The target was Terminase.

Target sequence: MAIKKELTKEERVKKEINRLKRIYKDMPKDTLLVVEGLIVEAADLRVRLEDIRKDLDENGYDEMFSQSENQDPYERERPQARRYISMNKNYQSIMKQLGDYVPKIPPEPKKKSDGFDEFVMDR

Starting nanobody, numbered sequentially along the chain: EVQLVESGGGLVQTGDSLRLSCAASGSTGTIPLMAWFRQAPGKQRELVARVFSSGNTNYADFAKVRFTISRDTAKQTVYLQMSSLRPEDTAVYYCAVTYSFEDYWGQGTQVTVSS

Co-folded model of the target and the binder:
């Protein structure tokens, strides 16, 4: 039995790149290379967003801040919360662009069946 | 197949600035990701900064204030502007790119910051 090592951030990014490549594996290779930039950046953003979200969930969205030692602290939004919003917007934009390259293949017509076996959606 | 040539390293004093350059050749299209890593003696290699073909960047926490990454797409070149250098910035700095879903690394350039 092997002891499983936690993945580094770079290893997690590589795994996400491979996941995205598999989703788009039916694209011609030349098209896949054109969208490589989108895949690479989306993978990085997803990993970074996961990490920032964990920090926000554990430590909250706000902090007490003082501009100098001589000023009373006041509550403000943590920089991480602002970064999360901005990065998530970028991530959504990239995923939308990447989605525009998905071949528009109509759903396969349902086969005649007696049950609900056609609703397997896990991909 | 992608070849990387780094330049700009050297010996400097605390508080000085340096600009590293890395030129990529051998690619026929846009390079999706260019980055700088560093490795100090006895430590693991760590990311300093990266820049995507979109122009978006990200930085390690230690680099966010003092270092700036940029790229010149026409020259296929990535730069690292380092300011307010400290002795703990002493390391071999490596250029890295991702192209055609493969990672390519330069040979590294030494940066030494004396007290």

All structures and outcomes here were computed, not measured, with each effect judged by comparing predicted interfaces.

## Candidate 1: Gly29→Leu

Gly29, in the binder's CDR1 loop, had no steady contact with the target. Gly29→Leu was predicted to stabilize the complex, and this candidate became the working design. The leucine packed against target Leu33, probably covering a nonpolar surface that glycine, with no side chain, could not reach.

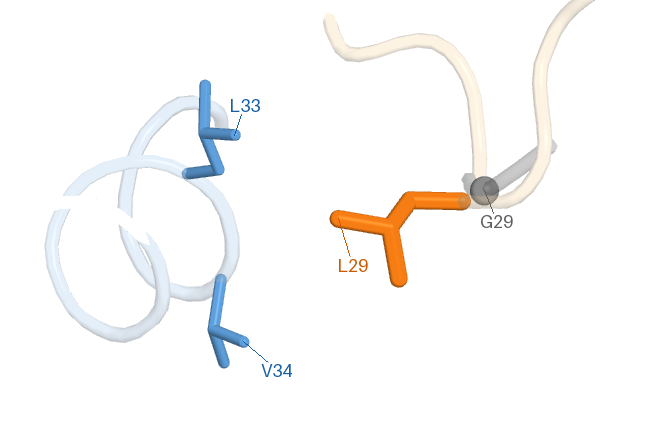
Gly29→Leu is shown near target Leu33 and Val34, with the old residue in gray, the new side chain in orange and target residues in blue. Dashes in these pictures mark polar contacts in a single prediction; only those that persist from model to model count as bonds in the text.

## Candidate 2: Asp103→Asn

Binder Asp103, in CDR3, formed a salt bridge with target Lys14. Asp103→Asn brought a large predicted loss, and the binder could no longer be placed with confidence. Asparagine is close to aspartate in shape but neutral, which suggested that the negative charge was what mattered opposite the lysine.

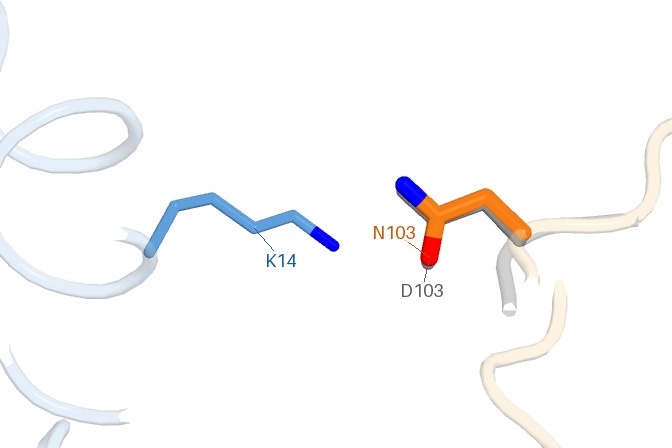
Asp103→Asn is overlaid on the working design's pose beside target Lys14.

## Candidate 3: Phe101→Arg

Phe101, in the binder's CDR3, packed against target Ile17, Lys21, Leu32, Leu33, Glu36 and Ile39, and its backbone hydrogen-bonded to Glu36. Phe101→Arg was expected to reduce affinity sharply. No reliable binding arrangement emerged. A flexible, charged side chain was probably a poor replacement for a ring lying against a largely nonpolar patch.

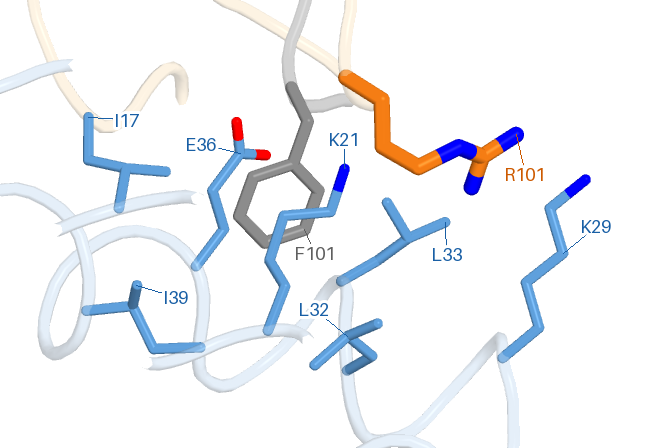
Phe101→Arg is overlaid on the working design's pose among target Ile17, Lys21, Leu32, Leu33, Glu36 and Ile39.

## Candidate 4: Arg50→Leu

In CDR2, binder Arg50 formed salt bridges with target Glu10 and Asp44. Arg50→Leu came out far behind in the prediction, which left the binder's position uncertain. Leucine is shorter and uncharged, so it presumably left these acidic residues without a partner.

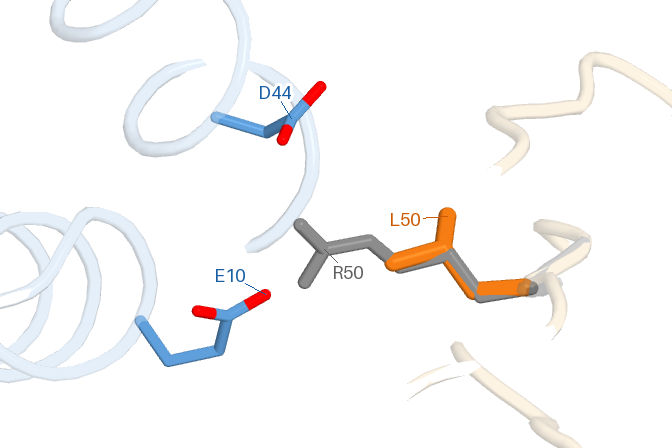
Arg50→Leu is overlaid on the working design's pose near target Glu10 and Asp44.

## Candidate 5: Ser54→Gly

Binder Ser54, in CDR2, hydrogen-bonded to target Glu41. Ser54→Gly was predicted to destabilize the complex markedly. The glycine only grazed Glu41, and the hydrogen bond was gone. Removal of the serine hydroxyl was the likeliest cause, although glycine may also have loosened the loop.

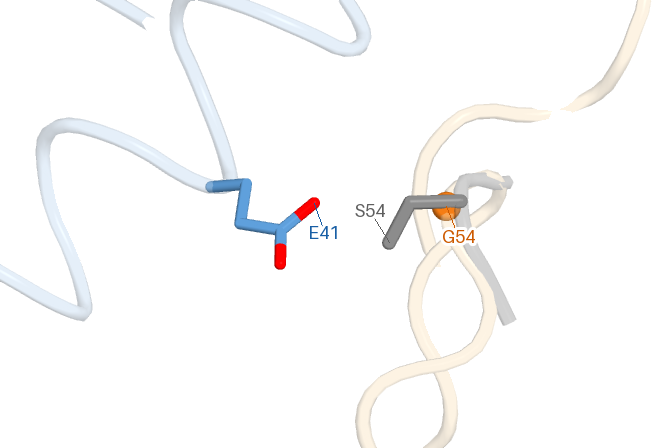
Ser54→Gly is shown beside target Glu41.

## Candidate 6: Asp103→Ser

Asp103→Ser replaced the CDR3 residue that paired with target Lys14. The predicted loss was large, and no dependable model of the complex resulted. Serine can form hydrogen bonds but, like asparagine, carries no charge. Together, these substitutions suggested that polarity alone could not replace the salt bridge.

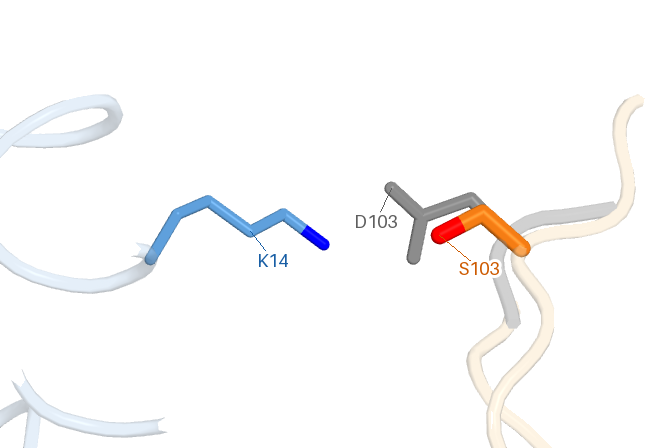
Asp103→Ser is overlaid on the working design's pose next to target Lys14.

## Candidate 7: Ser53→Asn

Ser53, in the binder's CDR2, made only marginal contact with target Gly37. Ser53→Asn was expected to reduce affinity greatly. The asparagine touched Gly37 just as lightly, so the contacts did not explain the result. The larger side chain may have disturbed the loop between binder Phe52 and Ser54.

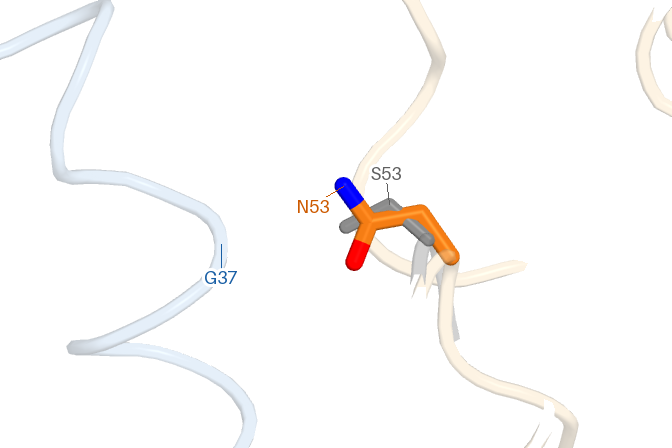
Ser53→Asn is shown near target Gly37.

## Candidate 8: Phe101→Tyr

Phe101→Tyr added a hydroxyl to the CDR3 ring that rested on the target patch around Ile17, Leu32 and Ile39. The candidate came out about level in the prediction, and phenylalanine was retained. Tyrosine still packed against target Ile17, Lys21, Leu32 and Glu36 and kept the backbone hydrogen bond to Glu36. It gained a hydrogen bond to the backbone of target Leu32 but gave up packing on target Leu33 and Ile39, effects that may have offset each other.

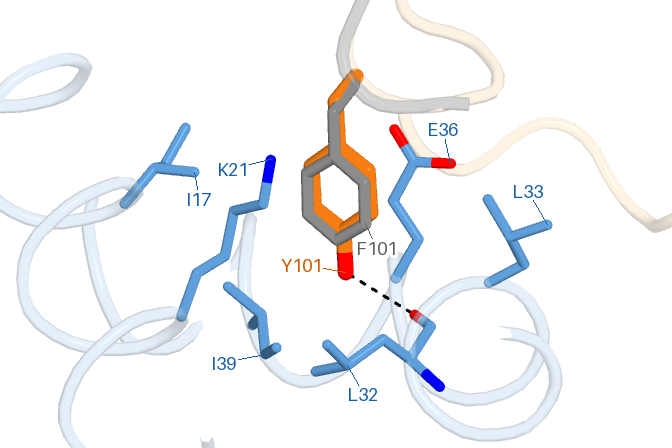
Phe101→Tyr is shown among target Ile17, Lys21, Leu32, Leu33, Glu36 and Ile39.

## Candidate 9: Phe101→Lys

Phe101→Lys put a flexible amine-tipped chain in place of the binder ring that touched target Ile17, Lys21 and their neighbors. The change was predicted to destabilize the complex severely, and the binder found no convincing position. As with arginine, the likely problem was trading a broad nonpolar face for a charge, even with target Glu36 nearby.

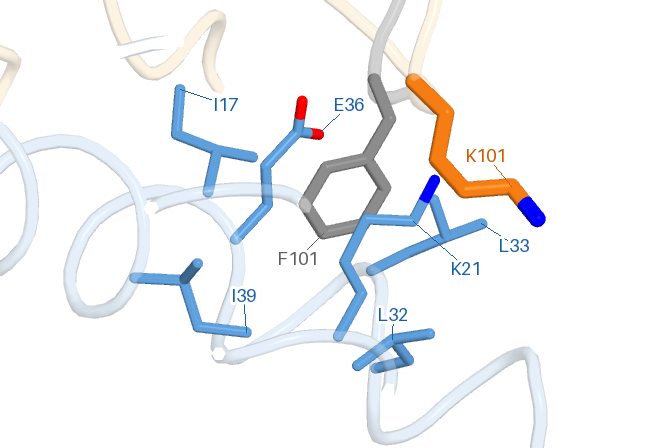
Phe101→Lys is overlaid on the working design's pose among target Ile17, Lys21, Leu32, Leu33, Glu36 and Ile39.

## Candidate 10: Phe52→Tyr

Binder Phe52, in CDR2, lay against target Val40, Glu41 and Asp44. Phe52→Tyr came out behind in the prediction. Tyrosine kept those contacts and added a hydrogen bond to Asp44, but binder Leu33 no longer packed on target Val40. Accommodating the hydroxyl may have shifted the interface enough to cost more than the new bond supplied.

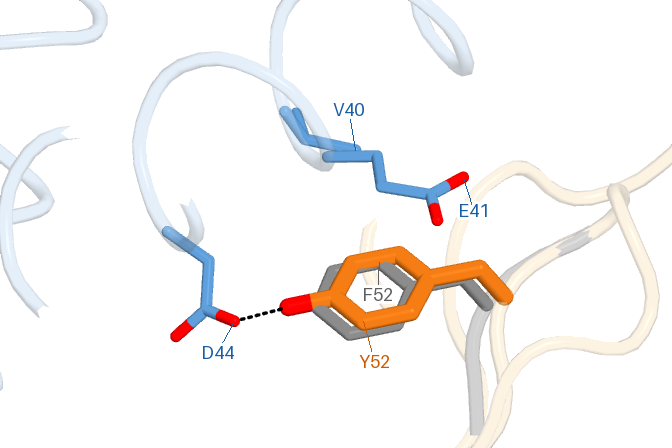
Phe52→Tyr is shown against target Val40, Glu41 and Asp44.

## Candidate 11: Phe101→Glu

Phe101→Glu introduced an acid where the CDR3 ring had contacted the target's nonpolar patch, along with Lys21 and Glu36. A large predicted loss followed, with no trustworthy placement of the binder. Charges of either sign had now fared poorly here while tyrosine was tolerated, pointing to a need for an uncharged, probably aromatic side chain.

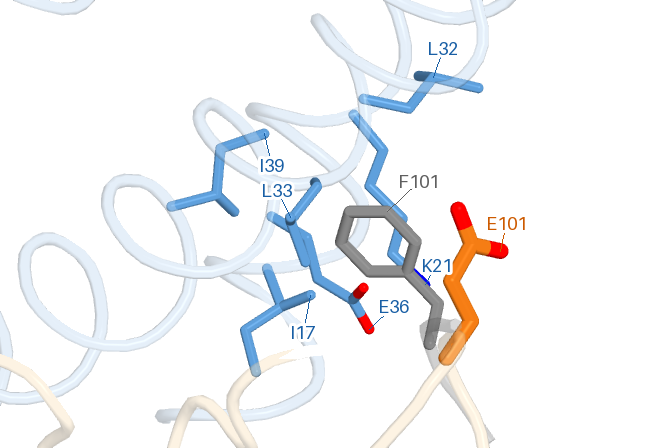
Phe101→Glu is shown with target Ile17, Lys21, Leu32, Leu33, Glu36 and Ile39.

## Candidate 12: Arg50→Asn

Arg50→Asn placed a short polar side chain at the CDR2 position that bridged target Glu10 and Asp44. The change was expected to reduce affinity steeply, and the modelled binding arrangement became unreliable. Asparagine, like leucine, lacked both the reach and the positive charge that this acidic site appeared to require.

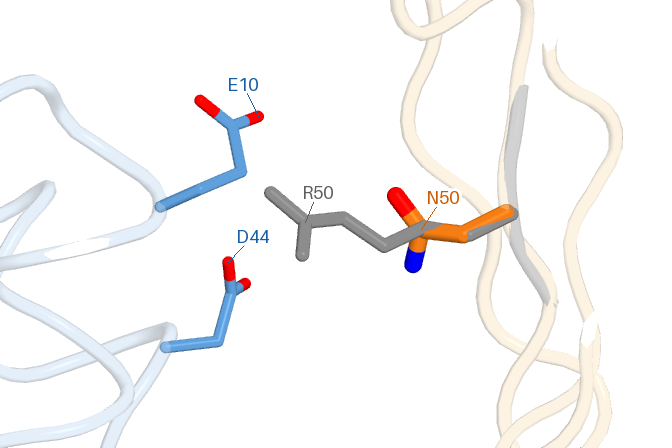
Arg50→Asn is overlaid on the working design's pose near target Glu10 and Asp44.

## Candidate 13: Phe52→Met

Phe52→Met exchanged the CDR2 ring on target Val40, Glu41 and Asp44 for a flexible nonpolar chain. This candidate came out far behind in the prediction. Methionine packed on Glu41 and Asp44 but not Val40, and a new hydrogen bond from the backbone of binder Thr57 to target Arg48 did not compensate. Both substitutions at position 52 had cost some packing on Val40, suggesting that covering this valine mattered.

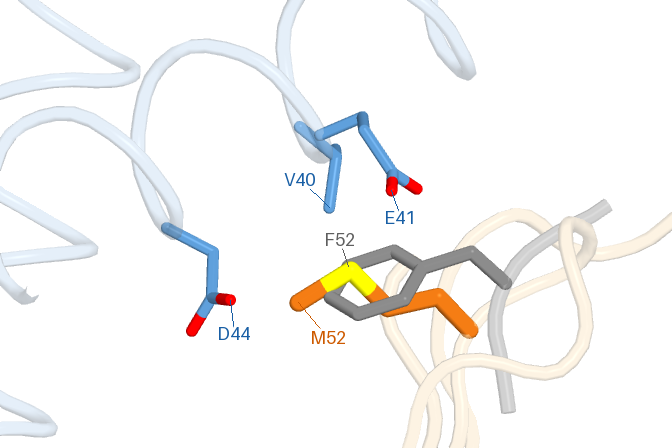
Phe52→Met is shown with target Val40, Glu41 and Asp44.

## Candidate 14: Leu33→Lys

The binder's own Leu33, in CDR1, packed against target Val40. Leu33→Lys was predicted to destabilize the complex strongly, leaving no well-defined docking position. The change probably set a charge against a nonpolar surface, and proximity to target Lys14 may have added repulsion.

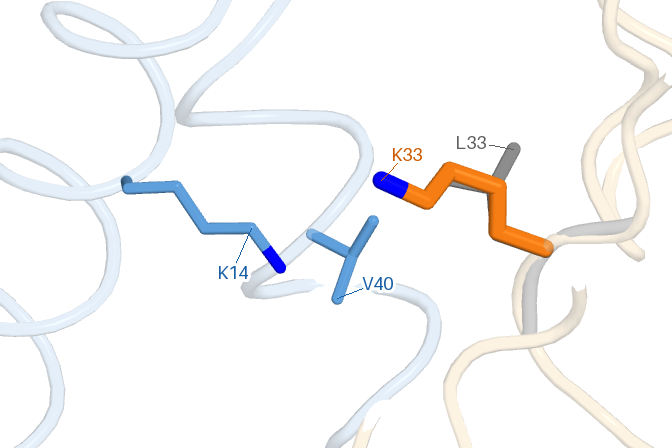
Binder Leu33→Lys is overlaid on the working design's pose near target Lys14 and Val40.

## Candidate 15: Asn58→Ile

In the working design, binder Asn58 in CDR2 only brushed target Asp44 and Arg48. Asn58→Ile produced a predicted loss. Isoleucine packed on Arg48, while the binder's framework residue Lys64 came close to target Arg83, which carries the same charge. That repulsion may have outweighed the packing, and a nonpolar side chain may have been less suited to these charged surroundings.

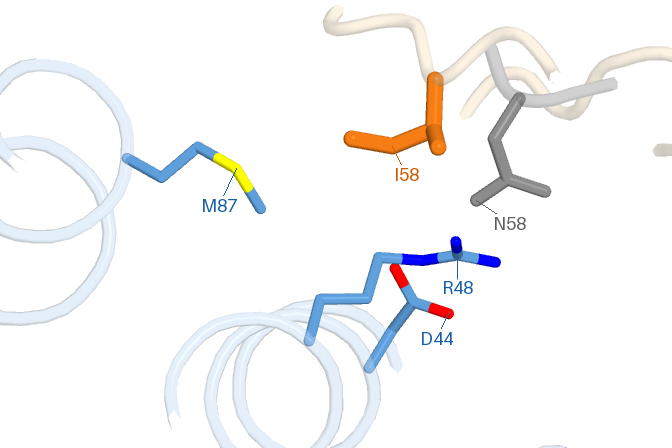
Asn58→Ile is shown near target Asp44, Arg48 and Met87.

## Candidate 16: Ser100→His

Binder Ser100, in CDR3, hydrogen-bonded to target Glu36 through its backbone. Ser100→His left the predicted affinity essentially unchanged and was not carried forward. Histidine preserved the backbone bond and added packing on target Leu33. The position evidently had room for a ring, but this contact alone seemed to add little.

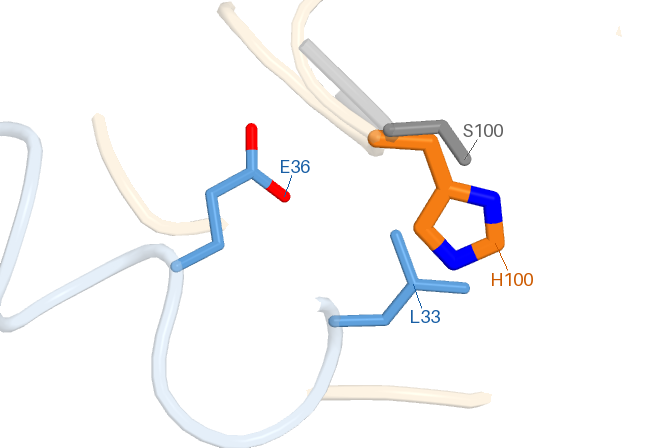
Ser100→His is shown beside target Leu33 and Glu36.

## Candidate 17: Ser100→Tyr

Ser100→Tyr placed a larger ring at the same CDR3 position, where serine's contact had been its backbone bond to target Glu36. The change was expected to enhance affinity and joined Gly29→Leu in the working design. Tyrosine kept that bond, packed on target Lys29 and Leu33, and hydrogen-bonded to the backbone of Lys29. Elsewhere, binder Pro32 traded packing on target Gly37 for target Leu33, and binder Asn58 settled against target Asp44 and Arg48. Since histidine had also reached Leu33 without benefit, the gain probably came from the longer reach to Lys29, perhaps helped by these adjustments.

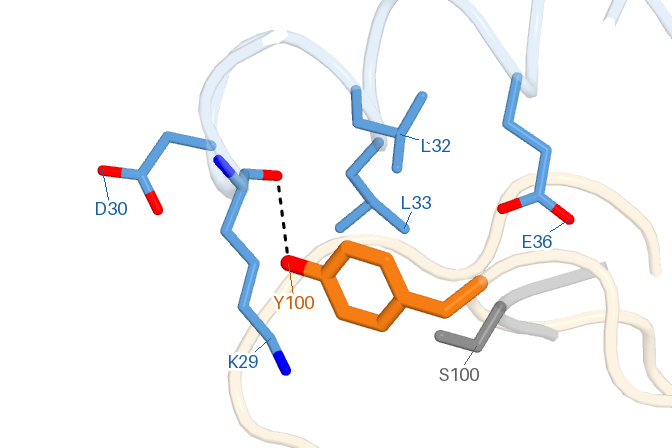
Ser100→Tyr is shown with target Lys29, Asp30, Leu32, Leu33 and Glu36.

## Candidate 18: Arg50→Tyr

Arg50→Tyr substituted an aromatic side chain for the CDR2 residue paired with target Glu10 and Asp44. The result was a large predicted loss, and the binder could not be confidently docked. Tyrosine offered bulk and a hydrogen-bond donor but no charge. With leucine and asparagine faring similarly, the missing positive charge was the simplest shared explanation.

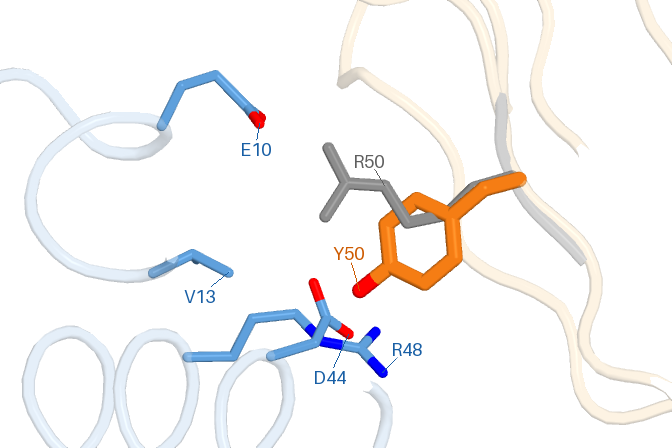
Arg50→Tyr is overlaid on the working design's pose among target Glu10, Val13, Asp44 and Arg48.

## The final design and the target's preferences

The best design overall carried Gly29→Leu + Ser100→Tyr. It came out far ahead of the starting nanobody in the prediction, although confidence in its modelled interface was only moderate.

Final sequence: EVQLVESGGGLVQTGDSLRLSCAASGSTLTIPLMAWFRQAPGKQRELVARVFSSGNTNYADFAKVRFTISRDTAKQTVYLQMSSLRPEDTAVYYCAVTYYFEDYWGQGTQVTVSS

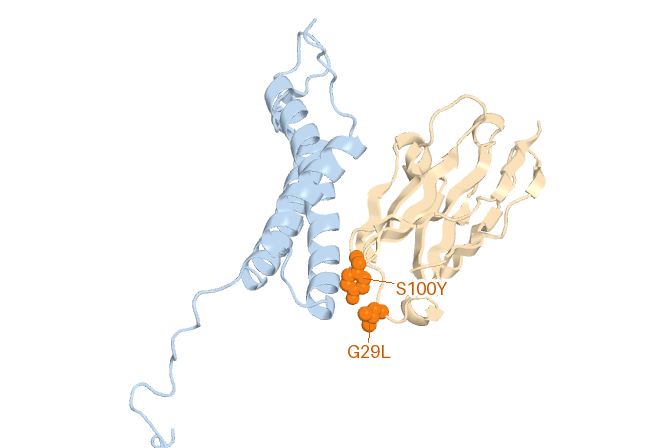
The whole final complex is shown with the target in pale blue, the binder in pale orange and the side chains of Gly29→Leu + Ser100→Tyr as orange spheres.

The predictions favored a binder that matched the charges on this helical surface and covered its nonpolar patches. Binder position 50 called for arginine opposite target Glu10 and Asp44, and position 103 for aspartate opposite target Lys14. Position 101 needed an aromatic ring, phenylalanine or tyrosine, on the patch around target Ile17 and Leu32. Target Val40 was best covered by binder Phe52 and Leu33, while binder Ser54 supplied a hydrogen bond to target Glu41. Binder Asn56 also bonded to Glu41 but was never varied.

The predicted gains came where small residues left target surface unused. Leucine at binder position 29 reached target Leu33, and tyrosine at position 100 reached both that residue and target Lys29 while preserving the backbone bond to target Glu36.

The predictions argued against neutralizing binder positions 50 or 103, placing charges at 101 or 33, removing the hydroxyl at 54, or replacing Ser53 with asparagine or Asn58 with isoleucine. They also disfavored tyrosine or methionine at 52, where new hydrogen bonds came at the expense of packing on target Val40.